User: What surface does this minibinder cover on its target, an RloB-like protein from Polynucleobacter?

Target: MIKRIRYQRKTLLVMGEGDCEEAFLRHLRNIYCSDNEGVSVTIRNAQGGSPISIVTQVIRFTRLNNYDKKIVLLDTDLAWPAELKKTAKDHGILMLGSKPCLEGLLLSMLKMPASTSSKDCKRTLQSHTNADMTEWRHYESCFSREVVEKARVFLVELDKLLTHFEGR

Starting binder: GARRLFELGMERNAEQGVPLDPSLVGLLRWQARTAEAAEPGESARIIADMKRVYRILLPDDPEFHARLDRHDN

Here is the predicted structure of the unmutated complex.
Amino acid sequence: MIKRIRYQRKTLLVMGEGDCEEAFLRHLRNIYCSDNEGVSVTIRNAQGGSPISIVTQVIRFTRLNNYDKKIVLLDTDLAWPAELKKTAKDHGILMLGSKPCLEGLLLSMLKMPASTSSKDCKRTLQSHTNADMTEWRHYESCFSREVVEKARVFLVELDKLLTHFEGR
Amino acid sequence: GARRLFELGMERNAEQGVPLDPSLVGLLRWQARTAEAAEPGESARIIADMKRVYRILLPDDPEFHARLDRHDN
């Protein structure tokens, strides 16, 4: 019988703005973190709010729960004040942006045009996927591992996120 | 307005004796000043956001939350 050696897993917290972000992050966790030896990813849903309120939630939550790495996934269609960026940096929180929103990032992964309008991005994505993107299992059809891996080559923010999921 | 909302939160924090993170106080102060300079619609949005931040920071304080609910924009 082969004796197993267990190593302490790296811990990552990722806070998403809402249900779609949570679902997308769960899909990524399923792809990149499915074994017991990789990064232990905790996904939290801010349930909306401004970039300030979302970063505040991470600071409050991590006062009681330690994590090796902390990420907030934010839309860029709302301003990120310099004061917020400084606060996040001081607390070791990496702010990653989806331009102009998550749906814009997702369209870019598919190499489809991503409008500067978040409303247009949401409409276009819904038309293309024809699925409820608040359910993480619905991501596999359009956003398989192969699609995600090809997209990270040209989407810097996606690559940074995936690198953290991979513990690199 | 927003200045009174900031002061309300600082007074409540002092009553509890546990200091808030200075950077979060700075963010709330910045929000208040920004709301004072903003057009009414944007000011109202910022004030609502400040109330959300306060609920996150003081989650077990229903008396304070009631004060937030009664606060005019």
């Amino acid at each position: 019988m082969i004796k197993r050696i267990r190593y302490q897993r790296k811990t990552l917290l990722v806070m998403g703005e809402g249900d779609c972000e949570e679902a997308f992050l769960r899909h990524l966790r399923n792809i990149y973190c499915s074994d017991n030896e990789g990064v232990s990813v905790t996904i939290r849903n801010a349930q909306g709010g401004s970039p300030i309120s979302i970063v505040t939630q991470v600071i409050r939550f991590t006062r009681l729960n330690n994590y090796d790495k902390k990420i907030v996934l934010l839309d860029t269609d709302l301003a990120w004040p310099a004061e917020l960026k400084k606060t996040a940096k001081d607390h070791g929180i990496l702010m990653l942006g989806s331009k102009p929103c998550l749906e814009g990032l997702l369209l870019s992964m598919l190499k489809m045009p991503a409008s500067t309008s978040s409303k247009d991005c949401k409409r276009t994505l819904q038309s293309h996927t024809n699925a409820d993107m608040t359910e993480w299992r619905h991501y596999e059809s359009c956003f398989s591992r192969e699609v995600v891996e090809k997209a990270r080559v040209f989407l810097v923010e996606l690559d940074k996120l995936l690198t953290h999921f991979e513990g690199r | 307005g927003a200045r009174r909302l900031f002061e309300l939160g600082m007074e409540r924090n002092a009553e509890q004796g546990v200091p808030l993170d200075p950077s979060l106080v700075g963010l709330l102060r910045w929000q208040a000043r920004t709301a004072e300079a903003a057009e009414p619609g944007e000011s109202a949005r910022i004030i609502a956001d400040m109330k959300r931040v306060y609920r996150i920071l003081l989650p077990d304080d229903p008396e304070f939350h009631a004060r937030l609910d009664r606060h005019d924009n």

Reply: It covers two largely helical stretches of the target, roughly S50 to R60 and P81 to H91, mainly using its second and third helices. All structures and outcomes here come from computer prediction, with nothing measured experimentally.

User: The binder's W30 lies against target I52, P81 and E83, hydrogen-bonding to E83. What does W30K do?

Reply: It is predicted to be damaging. Lysine forms a salt bridge with E83 but loses I52 and P81, suggesting that a charge pair cannot replace the broad ring.

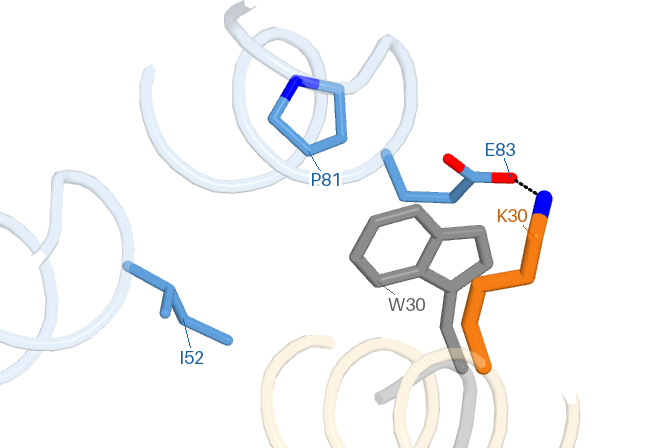
W30K beside target I52, P81 and E83, with the old side chain gray, the new orange and target residues blue. In every panel, a dashed line is a polar contact in that particular model; some don't hold up in repeat predictions, and the text doesn't count them.

User: What about L27Y+Q31H+V53L?

Reply: In the binder, L27 touches target E83, L84 and T87, Q31 touches I52, and V53 touches S53. The modelled interface deteriorates sharply, leaving no reliable placement for the binder. Crowding is plausible, but no single mutation can be blamed.

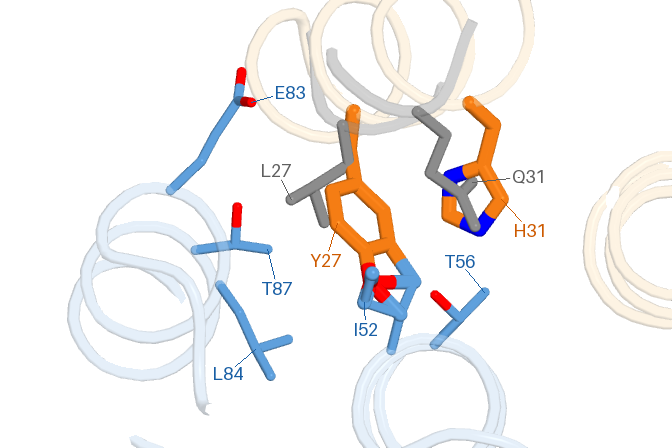
L27Y and Q31H near target I52, T56, E83, L84 and T87.

User: Binder R52 meets target G49 and S53, and loop residue P59 meets target R60. How does R52N+P59D fare?

Reply: The pair is predicted to be advantageous and becomes the running best. N52 only grazes S53, while D59 forms a salt bridge with R60, and binder S23 gains hydrogen bonds to target T87 and D90. Charge pairing may help, though neither mutation is tested alone.

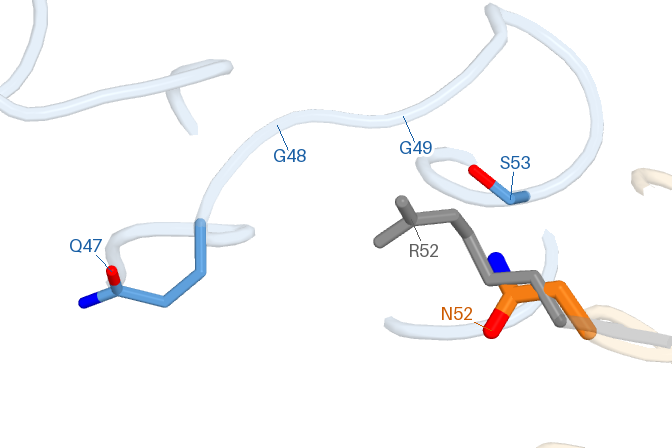
R52N near target Q47, G48, G49 and S53.

User: And V53G, removing the binder side chain that rests on target S53?

Reply: That is predicted to be severely damaging. Glycine makes no lasting contact, and binder I56 also loses S53. Glycine probably leaves a gap and weakens the third helix.

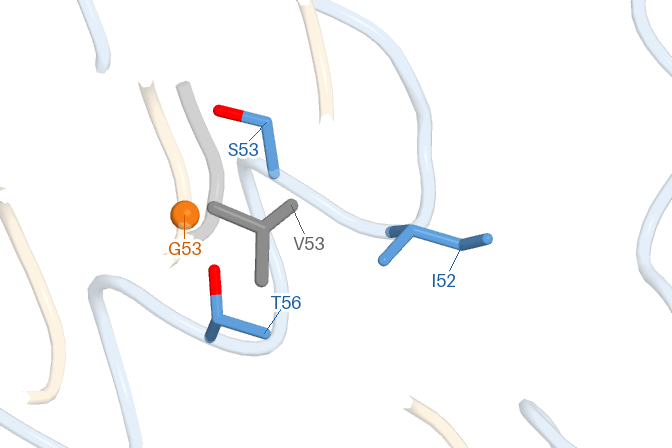
V53G facing target I52, S53 and T56.

User: D59E lengthens the binder's acidic partner for target R60. Does that matter?

Reply: The modelled interface deteriorates. The salt bridge survives, but binder S23 loses its hydrogen bonds to T87 and D90, and binder L57 its backbone bond to R60. The extra length may shift the binder.

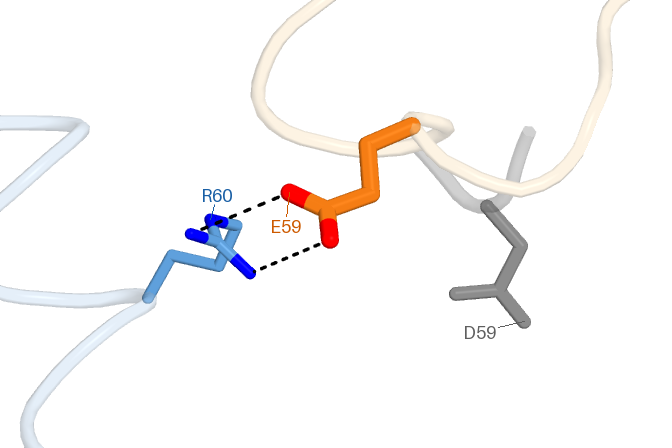
D59E at target R60, with the old binder overlaid on the new pose.

User: What happens with L27Q+D49S+L57W?

Reply: Binder L27 contacts target E83, L84 and T87, D49 hydrogen-bonds to S50, and L57 touches T56 and bonds to R60 through its backbone. The variant is predicted to be highly damaging, with no dependable bound arrangement. Lost nonpolar packing, a lost hydrogen bond or added bulk could each contribute.

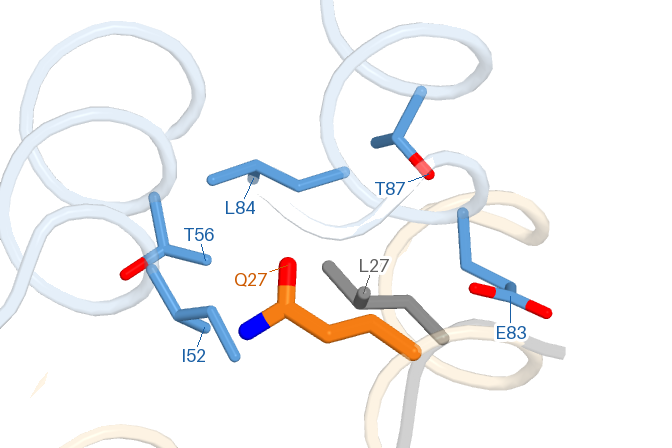
L27Q near target I52, T56, E83, L84 and T87, with the variant overlaid on the earlier pose.

User: Binder I56 spans target S53, T56 and Q57. What does I56P do?

Reply: The mutation is predicted to be damaging. Proline gives up those contacts and merely brushes R60. It likely covers less surface and distorts the helix.

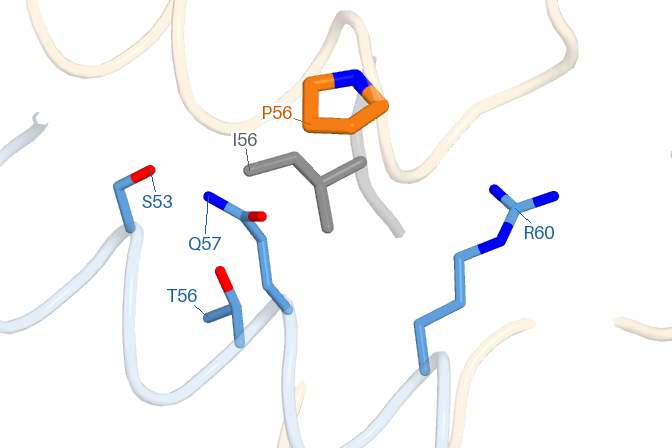
I56P beside target S53, T56, Q57 and R60.

User: How about D21S+V25T+H71F?

Reply: Of these binder residues, only D21 consistently engages the target, hydrogen-bonding to H91. The modelled interface improves, making this the running best. S21 keeps that bond, T25 and F71 stay off the interface, and binder S23 settles against target K86, T87 and D90, though it loses a hydrogen bond to T87. Removing an acid near D90 might ease repulsion, but the credit cannot be assigned.

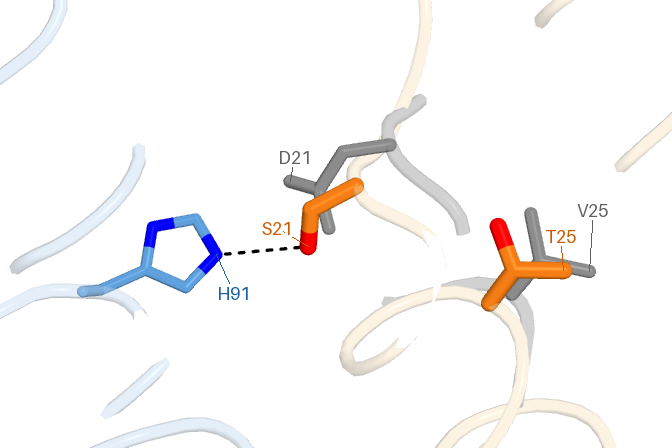
D21S and V25T, with target H91.

User: Binder V18 skims target R63, while L27 now sits among I52, E83, L84 and T87. What comes of V18L+L27F?

Reply: Together they are predicted to be damaging. L18 makes no persistent contact, F27 loses T87, and binder L24 loses target I59. The ring may fit poorly, although its effect is not isolated.

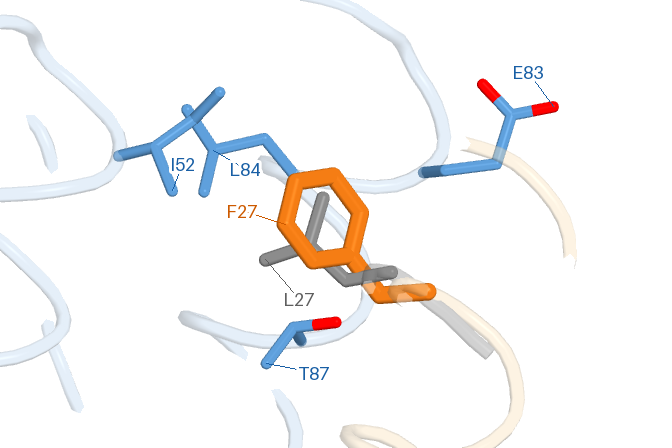
L27F among target I52, E83, L84 and T87.

User: What about the aromatic pair L24Y+I56F?

Reply: Binder L24 touches target I59 and T87, and I56 covers S53, T56 and Q57. The variant is predicted to be tolerated, leaving the running best in place. Y24 keeps its partners and hydrogen-bonds to target T56, which F56 no longer touches. Gains and losses may cancel.

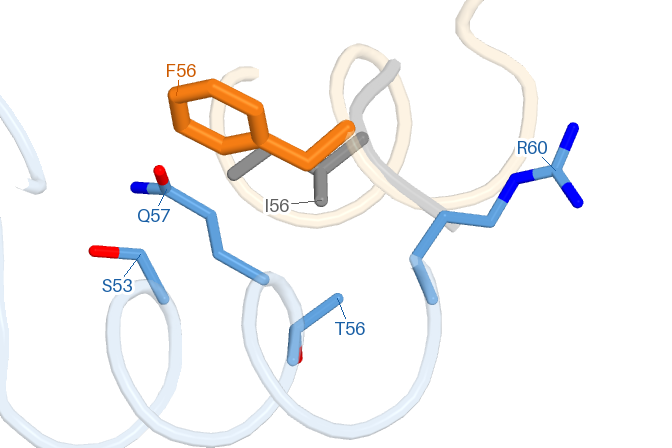
I56F beside target S53, T56, Q57 and R60.

User: And V18I+L24M, changing the binder residues beside target R63 and against I59 and T87?

Reply: The modelled interface holds about level, so neither is kept. I18 still skims R63, and M24 lightly touches T56, I59 and T87. Position 24 seems to accept different sizable side chains.

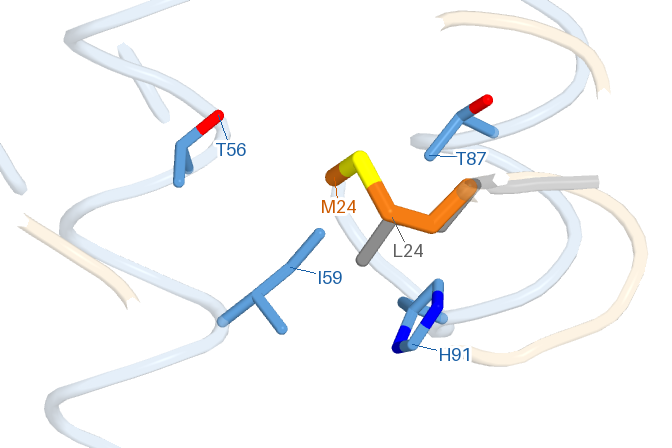
L24M near target T56, I59, T87 and H91.

User: Q16, in the binder's first helix, has no regular target partner. What does Q16R do?

Reply: It is predicted to be advantageous and joins the running best. Arginine has no regular partner either, so the contacts do not explain the gain.

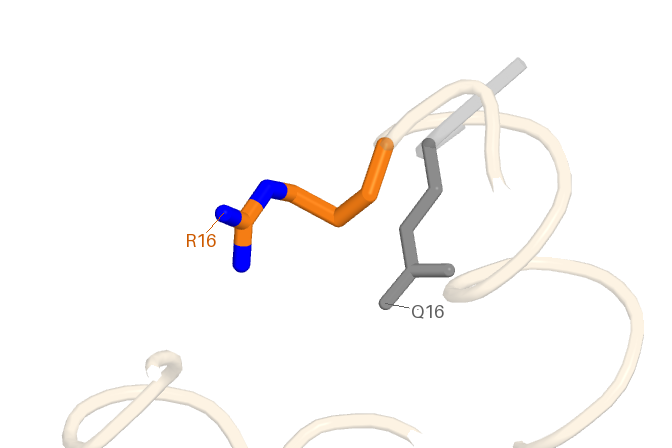
Q16R, with no target residue close enough to draw.

User: Binder L57 rests against target T56. How does L57F fare?

Reply: The modelled interface deteriorates greatly. Phenylalanine meets target I59 instead, while binder L24 loses I59 and both V53 and I56 lose target S53. The ring probably pushes its neighbours out of position.

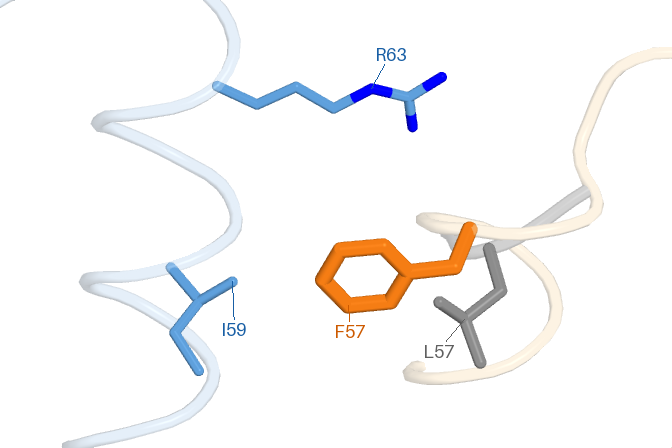
L57F near target I59 and R63, with the old binder overlaid on the new pose.

User: What about V18Q, making the binder residue that skims target R63 polar?

Reply: It is predicted to be tolerated and is not carried forward. Q18 hydrogen-bonds to target R60, which also gains bonds to binder D60 and the L57 backbone. These polar contacts may do little more than replace bonds to water.

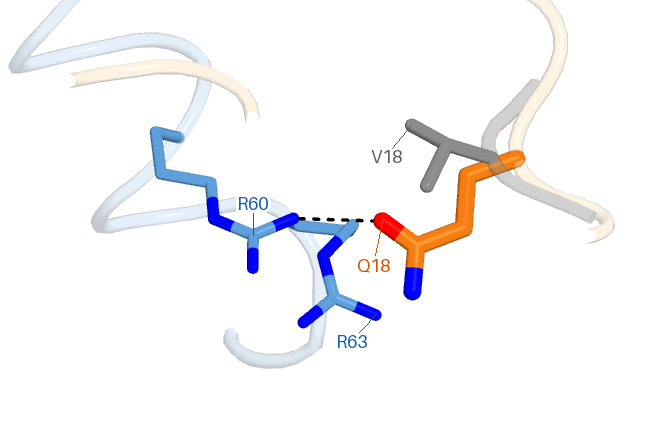
V18Q near target R60 and R63.

User: And S23N+W30V+N52A?

Reply: Binder S23 nestles against target K86, T87 and D90 with hydrogen bonds to the latter two, W30 covers P81 and bonds to E83, and N52 grazes S53. This combination is predicted to be very damaging. N23 loses D90, V30 retains only packing against E83, and A52 loses contact. Losing tryptophan may matter, as W30K suggests, but the effects are entangled.

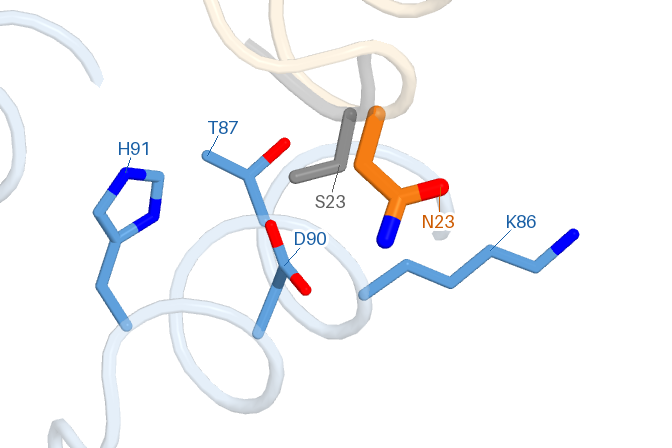
S23N beside target K86, T87, D90 and H91.

User: Which design comes out best overall?

Reply: The one carrying Q16R+D21S+V25T+R52N+P59D+H71F, which is predicted to be far better than the start, with a confidently modelled interface.

Final binder: GARRLFELGMERNAERGVPLSPSLTGLLRWQARTAEAAEPGESARIIADMKNVYRILLDDDPEFHARLDRFDN

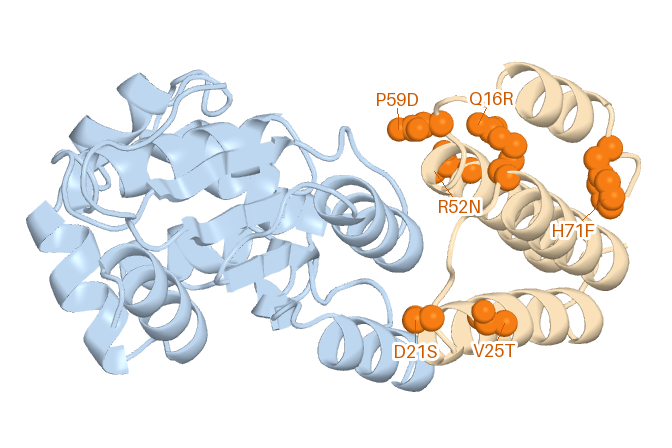
The final complex, with the target pale blue, the binder pale orange and mutated side chains as orange spheres.

User: What does this target want from a binder?

Reply: The predictions favor a closely fitted nonpolar core. Binder L27 lies among target I52, E83, L84 and T87, with W30 over P81 and E83, while V53, I56 and L57 cover the helix around target S53 and T56. Positions 24 and 56 accept aromatic rings, at least together.

Around that core, they favor short polar side chains in the binder: S21 for target H91, S23 for T87 and D90, D49 for S50, and aspartate over glutamate at 59 for R60. Arginine at 16 is favored for unclear reasons.

They argue against lysine at binder position 30, glycine at 53, proline at 56 and phenylalanine at 57. Replacing L27 also looks risky, though it is only tried alongside other mutations.